# Designing a minibinder for a CENP-V/GFA domain protein

The target, a CENP-V/GFA domain-containing protein from Phyllobacterium: MKKPVFKRLEGGCACNHVRYRLERSPMIVHCCHCHSCQRLSGSAFSINAMIETDQITLIGDGAPTALEDDPLMHRCPKCLLPLWGNHPMIGKAIAFVRVGNLDKADHLIPEVHYHTASKLPWVSIPQNVPTFEHGNEGDSLMDKEAQSRLNTKLERSELPPDRVD

The starting binder, 65 residues long: SRLKKLLKEARQILEKKGPGLTYKEMQREAKELLRKHINKIGIDGIIKIRQQFLDTYNEQQRAKQ

Computed backbone of the complex, before any changes:
Amino acid sequence: MKKPVFKRLEGGCACNHVRYRLERSPMIVHCCHCHSCQRLSGSAFSINAMIETDQITLIGDGAPTALEDDPLMHRCPKCLLPLWGNHPMIGKAIAFVRVGNLDKADHLIPEVHYHTASKLPWVSIPQNVPTFEHGNEGDSLMDKEAQSRLNTKLERSELPPDRVD
Amino acid sequence: SRLKKLLKEARQILEKKGPGLTYKEMQREAKELLRKHINKIGIDGIIKIRQQFLDTYNEQQRAKQ
């Protein structure tokens, strides 16, 4: 019996101007229930696939952009749909791709739920999936390969400047 | 917990070096501490430790004013 081969997932914005392909499986897939993610998605939570930014390949000529007031959220320049974000404490080499924009989003199953302290009360989470009221302050949930991928990118990252002139 | 001890260690590393520490030196200290523990802590712990280094550095720089 052969193991299934990862099939690269494709996605894009609402207007089809930006299209992309994920070249590798995500390091981890999470649901975030924080108020910011609720507002940004207009929904109960966002679903994010954590992947190296250089493993996102643009298809065609459309490229995402970031607005000046939200420089870490990459959007379609035409329809403004959010596509992926970066975290300032992790750096721009790691992307959190919004799973709902994938053509086959059902291929990525959330592995953890964060910020359940602000979860809408009628949303149910499967009992076998780890949950955290805020973030995971304990041991890593990533497997060895995923952890190695993250470590490689973190060695090259810089913290954002926030200093007095 | 392990994270609480690491956050305290992060603060102590910068406090011991004092406000003469440069931004690049702070980044090097953060990378060194994380390298020792990165396979044992989750992404949110990594975020919090890096934030602790940045917060402590900024506190020291403001205190120089």

The site combined a largely hydrophobic patch on the target (His87, Met89, Ile90), an acidic loop (Gly135 to Ser140), a helix (Gln147 to Glu155) and the C-terminal tail. The binder met it mainly with helices 2 and 3 and the loop between them. All structures and outcomes here are computed predictions, untested by experiment.

Each round altered the working design, the best binder so far, which changed only when a variant outperformed it.

## The hydrophobic patch and the tail

Round 1 combined N39P, I47M and R50E. Asn39 had hydrogen-bonded to target Asn151 and Ile47 had covered the patch, while Arg50 had linked the target's Met89 backbone to its Ser157. Predicted binding diminished sharply. No reliable pose emerged, perhaps because glutamate cannot donate arginine's hydrogen bonds, though any of the replacements could have contributed.

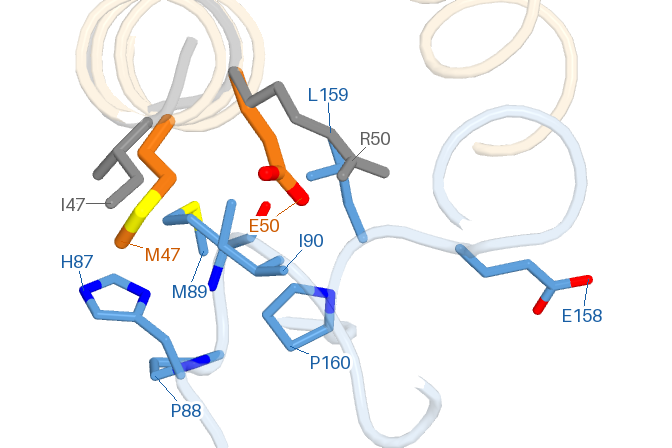
R50E and I47M, laid onto the earlier pose near target Met89, Ile90 and Leu159, with old side chains gray, new ones orange and the target blue. In every panel, a dashed line is a polar contact in that particular model; a bond that most other predictions lack is treated as absent in the text.

Round 2 tried L54R and R62Y. Leu54 had grazed target Met89 and Pro160, and Arg62 had grazed Val164. Predicted binding was essentially unchanged. Arg54 lay against the target's Met89, Pro161 and Asp162, while Tyr62 made no lasting contact.

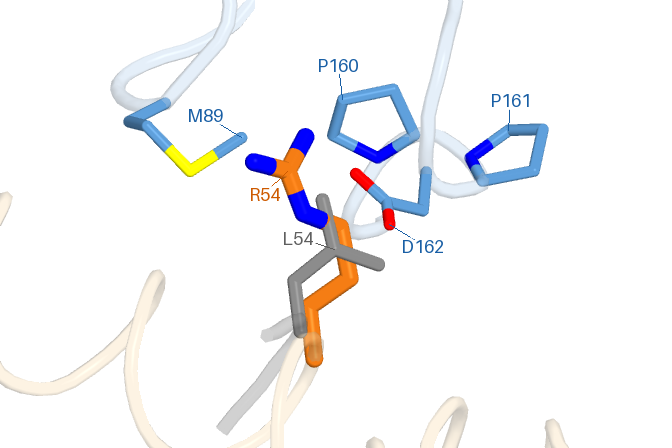
L54R beside target Met89, Pro161 and Asp162.

Round 3 brought Y23N, I41H and N58Y. Tyr23 had hydrogen-bonded to the tail's backbone at Leu159 and Pro160, Ile41 had brushed target Ser140 and Gln147, and Asn58 had bonded to target Asp162. Together they left predicted binding level. Asn23 lost touch, His41 stayed peripheral, and Tyr58 traded its hydrogen bond for packing on target Pro161 and Asp162. Gains and losses may have cancelled.

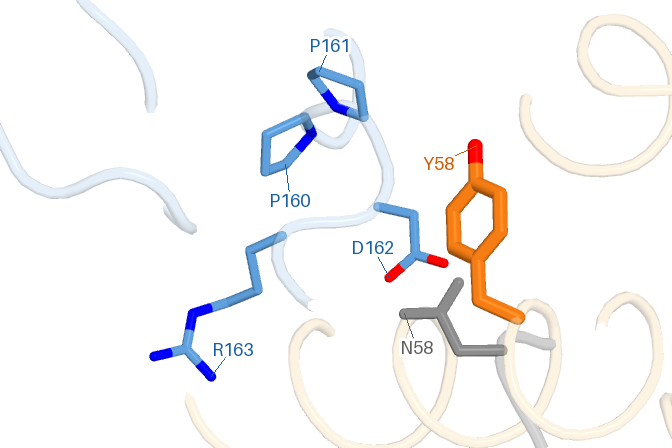
N58Y near target Pro161 and Asp162.

In round 4 the replacements were Q27M, K40M and R50T. Gln27 had bonded to the target's Leu159 backbone, Lys40 had skimmed the acidic loop, and Arg50 had bridged patch and tail. The set was predicted to diminish binding severely. The pose became uncertain, plausibly because methionine cannot replace glutamine's hydrogen bond and threonine lacks arginine's reach.

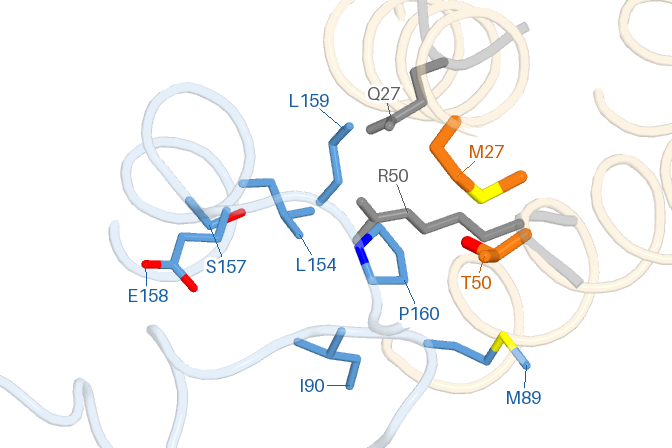
R50T and Q27M near target Met89, Ser157 and Leu159.

Round 5 paired R2S with R50K. Arg2 had only brushed target Asp139, whereas Arg50 had bonded to both Met89 and Ser157. Binding was predicted to diminish. Lys50 kept the Met89 bond but missed Ser157, as did the binder's Lys31. Arginine's branched tip may span partners that lysine cannot, although R2S might share the blame.

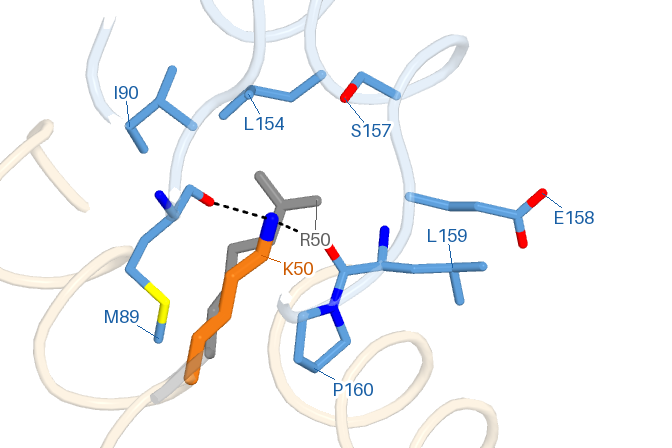
R50K among target Met89, Ser157 and Leu159.

Round 6 tested K31R, N39D and N58K, whose original residues had hydrogen-bonded to the target's Ser157 backbone, Asn151 and Asp162, respectively. Predicted binding held steady. Asp39 preserved its bond, while Arg31 and Lys58 made only glancing contact, suggesting that the bonds they gave up mattered little.

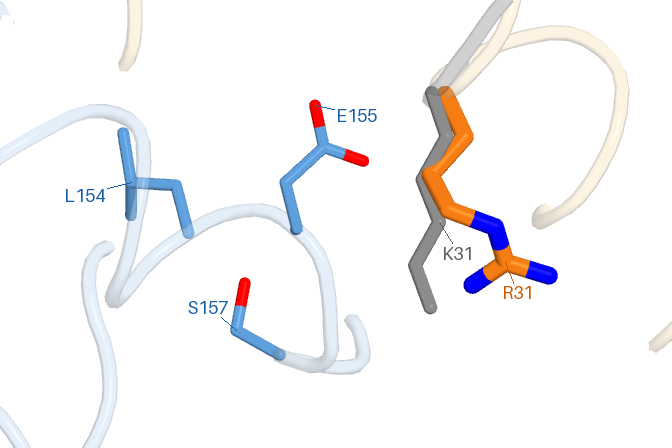
K31R beside target Glu155 and Ser157.

Round 7 made Y23N alone, replacing the tyrosine that had bonded to the tail and leaned on target Pro161. This was predicted to boost binding, and the variant became the working design. Asn23 had no stable contact, but the binder's Asp44 and Gly45 gained backbone-to-backbone hydrogen bonds with target Asn136. Removing the ring may have let the binder settle against the acidic loop, a benefit possibly masked by the other replacements in round 3.

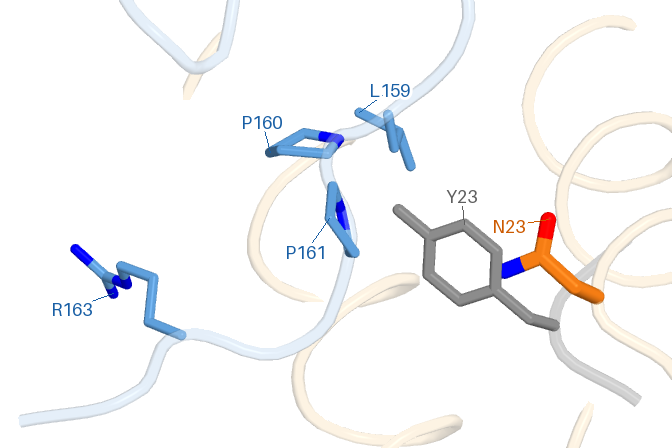
Y23N near target Leu159, Pro160 and Pro161.

## The acidic loop and the interface core

Round 8 introduced L3F, I46L and I47F. Leu3 had rested on target Glu137, Ile46 had lightly touched the target helix, and Ile47 had covered the patch. The trio diminished predicted binding. Phe47 retained its partners and Leu46 met target Leu154, but Phe3 barely reached Glu137, and the binder's Met26, Ile43 and Leu54 lost packing. The added bulk may have unsettled the fit.

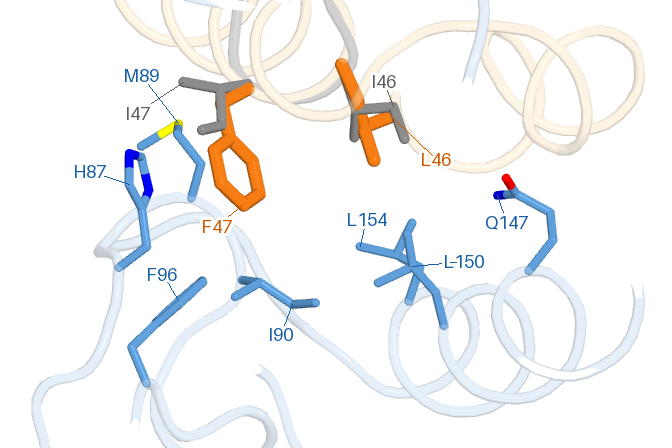
I47F and I46L near target His87, Met89, Ile90 and Leu154.

Round 9 tested G45L, at the glycine whose backbone had paired with target Asn136. Predicted binding diminished. Leu45 pressed on target Glu137, the backbone bond disappeared, and the binder's Ile38 and Asn39 lost contacts with the target helix. Such a close approach probably leaves little room for a side chain.

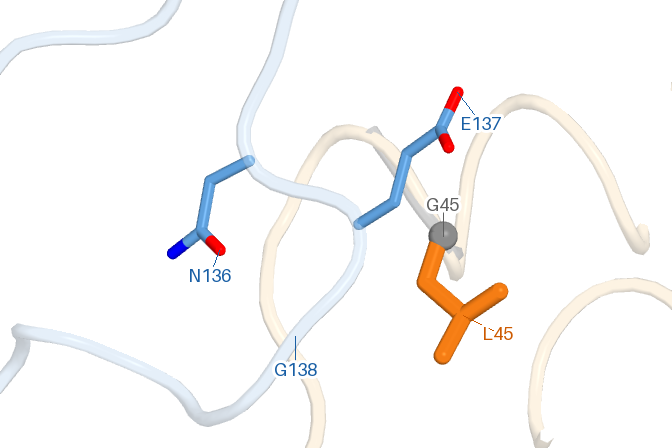
G45L against target Asn136, Glu137 and Gly138.

Round 10 made R2A. In the working design, Arg2 had formed a salt bridge with target Asp139. The replacement was predicted to diminish binding. Ala2 reached Asp139 only through its backbone, and the binder's Met26 and Gln27 lost some packing on the tail. The charge pair likely helped position the whole binder.

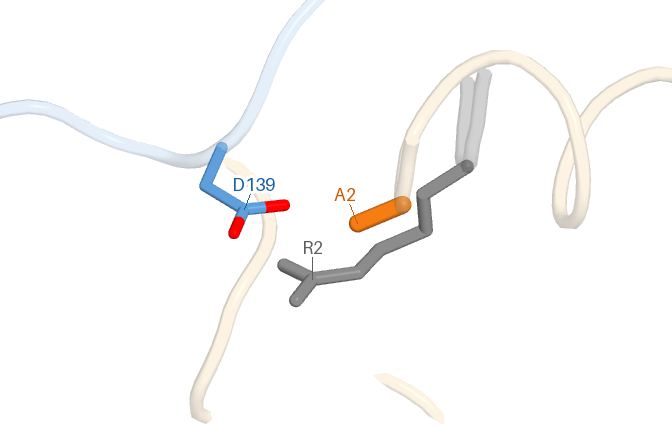
R2A near target Asp139, with the old binder laid onto the new pose.

Round 11 combined A30I and F53I, both at residues that had just touched target Leu159. Here, predicted binding diminished. Neither isoleucine held a target contact, and the binder's Met26 lost Leu159. Branched side chains may have disturbed the packing between helices 2 and 3.

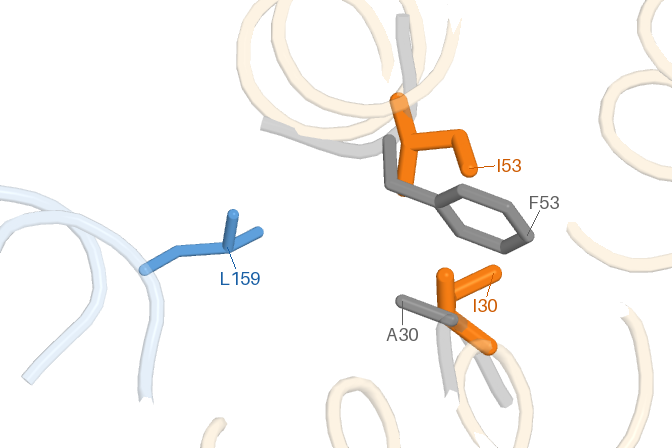
A30I and F53I near target Leu159.

Round 12 paired Q27N with I47H. Gln27 had held the tail at Glu158 and Leu159, and Ile47 had sat on the patch. The pair was predicted to diminish binding greatly. Yet both new residues kept their partners, and His47 added a hydrogen bond to target His87. The contacts do not explain the drop, though burying a polar ring against Met89 and Ile90 could be costly.

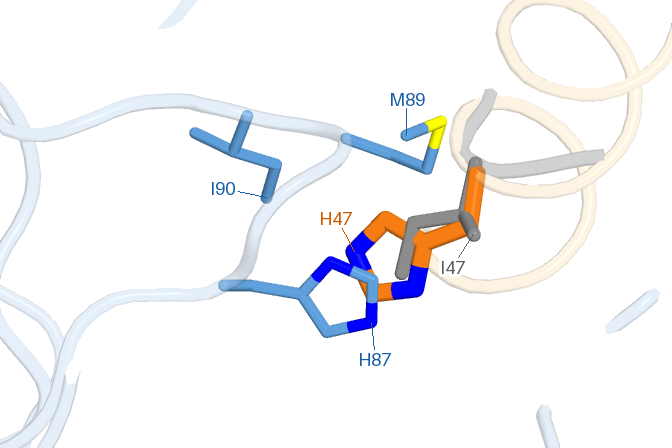
I47H against target His87, Met89 and Ile90.

## The target helix and the tail

Round 13 tried R28K and N39G. Arg28 had made no regular target contact, while Asn39 had touched target Gln147 and bonded to Asn151. A boost in binding was predicted, so both entered the working design. Lys28 stayed clear of the target, Gly39 bonded to Gln147 through its backbone, and the binder's Lys31 gained packing on Glu155. Glycine may have relaxed the binder's loop, but it was not tested alone.

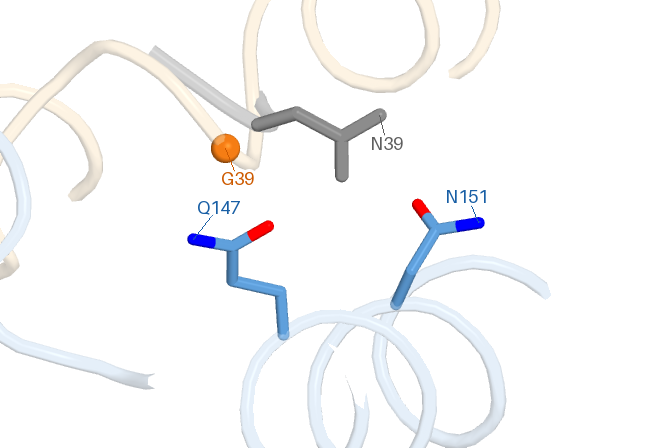
N39G beside target Gln147 and Asn151.

Round 14 brought K16N, K31P and Y57F. Only Lys31 had engaged the target, bonding to the backbone of Glu155 and Ser157. The combination diminished predicted binding. Pro31 kept only the packing on Glu155, Phe57 reached target Pro161, and Asn16 remained apart. These contacts did not single out a cause.

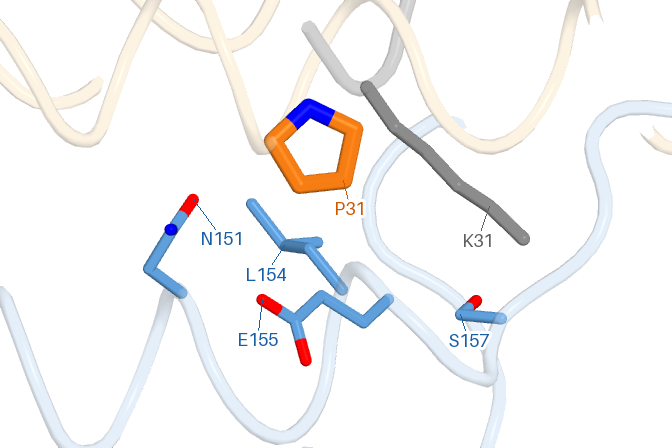
K31P near target Leu154, Glu155 and Ser157.

Round 15 placed K31P with G20A and Q60M. Again, only Lys31 had held the target, at Glu155 and Ser157. Predicted binding scarcely moved. Pro31 rested on Glu155, the other new residues stayed off the interface, and the binder's Arg50 shifted its Ser157 bond to the backbone. Lysine's hydrogen bonds thus seemed dispensable.

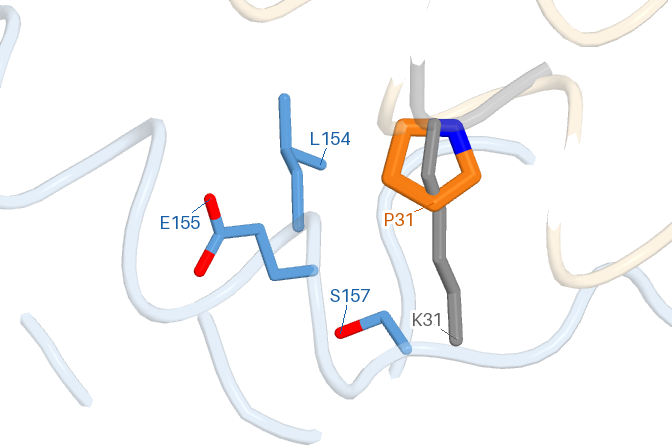
K31P beside target Glu155 and Ser157.

Round 16 isolated Y57F, at a tyrosine with no persistent target contact. No real change in binding was predicted, and the tyrosine stayed. Phe57 also failed to engage the target, so the hydroxyl apparently mattered little.

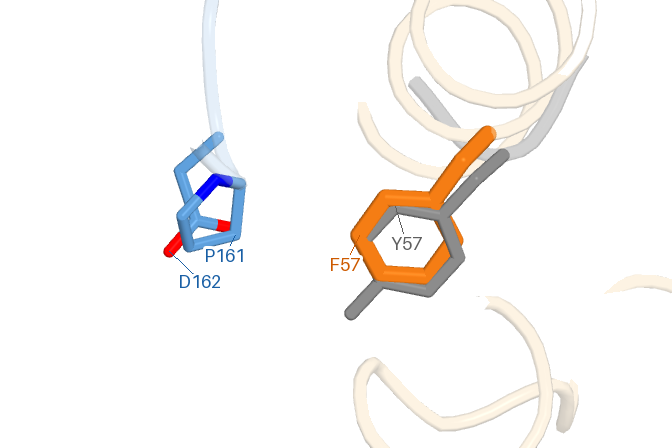
Y57F near target Pro161 and Asp162.

## The binder's loop and its flanking helices

Round 17 combined I43H, G45R and R50M. Ile43 had touched target Ile90, Gly45 had paired with Asn136, and Arg50 had bonded to Met89 and Ser157. Predicted binding diminished steeply. No trustworthy pose remained. Polarity at 43, crowding at 45 and lost hydrogen bonds at 50 were all plausible causes.

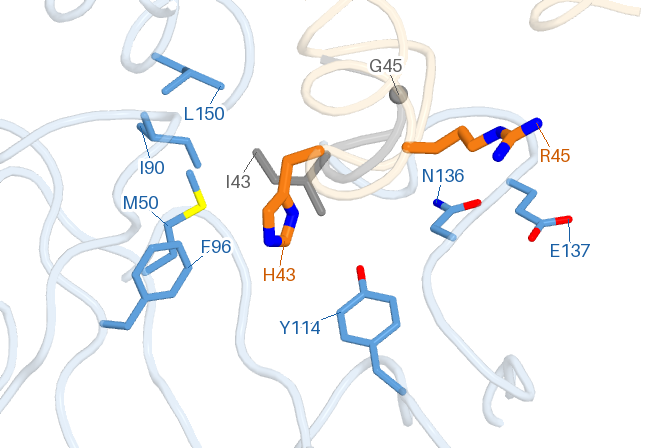
I43H and G45R near target Ile90, Asn136 and Glu137.

Round 18 tested I38K, I41T and G45L. Ile38 had nestled against target Leu150 and Asn151, Ile41 had skimmed the acidic loop, and Gly45 had bonded to Asn136. These were predicted to diminish binding heavily. Lys38 and Thr41 made backbone bonds to the target helix, but the binder's Gly42 and Leu45 no longer paired with the acidic loop's backbone. Losing Ile38's hydrophobic packing may have compounded the harm seen with G45L alone.

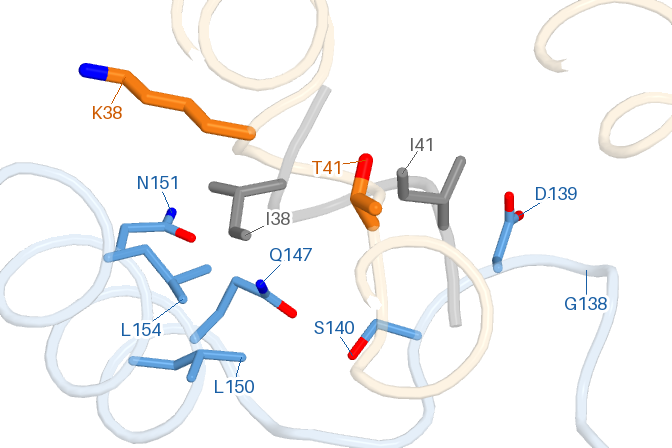
I38K and I41T near target Gln147, Leu150 and Asn151.

Round 19 joined K31P, E32K and Y57F. Lys31 had bonded to target Glu155 and Ser157, while Glu32 and Tyr57 had lacked firm contacts. The set was predicted to boost binding and became the working design. Pro31 lay on Glu155, and Phe57 and Leu54 packed on target Pro161, much as in round 14. The difference was E32K in place of K16N, neither of which held the target. Lys32 may have complemented the acidic site from a distance, or Asn16 may have been harmful.

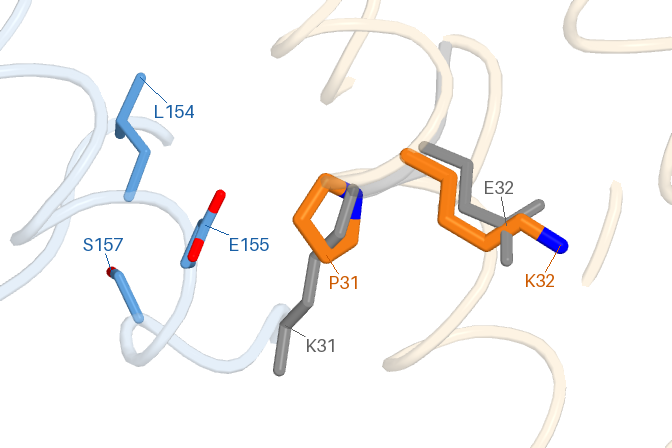
K31P and E32K near target Leu154, Glu155 and Ser157.

## What this target wants from a binder

The best design carried Y23N, R28K, K31P, E32K, N39G and Y57F, and was predicted to bind far better than the start, with a confidently modelled interface: SRLKKLLKEARQILEKKGPGLTNKEMQKEAPKLLRKHIGKIGIDGIIKIRQQFLDTFNEQQRAKQ

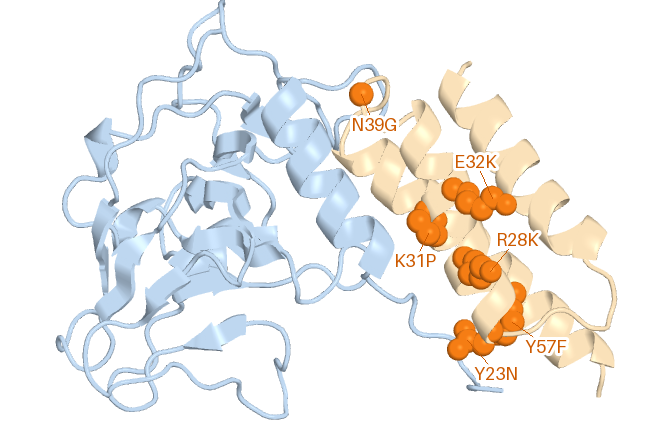
The final complex, with the target pale blue, the binder pale orange and side chains differing from the start as orange spheres.

At the center, the predictions favored Ile47 and Ile43 against the target's hydrophobic patch, and Arg50 linking target Met89 to Ser157. Every variant that altered one of these fared worse, though always alongside other replacements.

At the acidic loop, they favored Gly45, which allowed close backbone pairing with target Asn136, and a positive Arg2. The binder's Gly42 and Asp44 added backbone bonds, and its Lys48 formed a salt bridge with target Glu137.

Along the target helix and tail, the favored design offered nonpolar Ile38, Pro31, Met26, Leu54 and Phe57, with Gln27 bonding to the target's Leu159 backbone and Arg35 pairing with Glu155. Asparagine was preferred to tyrosine at binder position 23, while Gly39 and Lys32 succeeded only in combinations.

The predictions argued against bulk at binder position 45 and losing the charge at 2, and more tentatively against polar or aromatic residues at 47 and shorter, neutral or acidic ones at 50.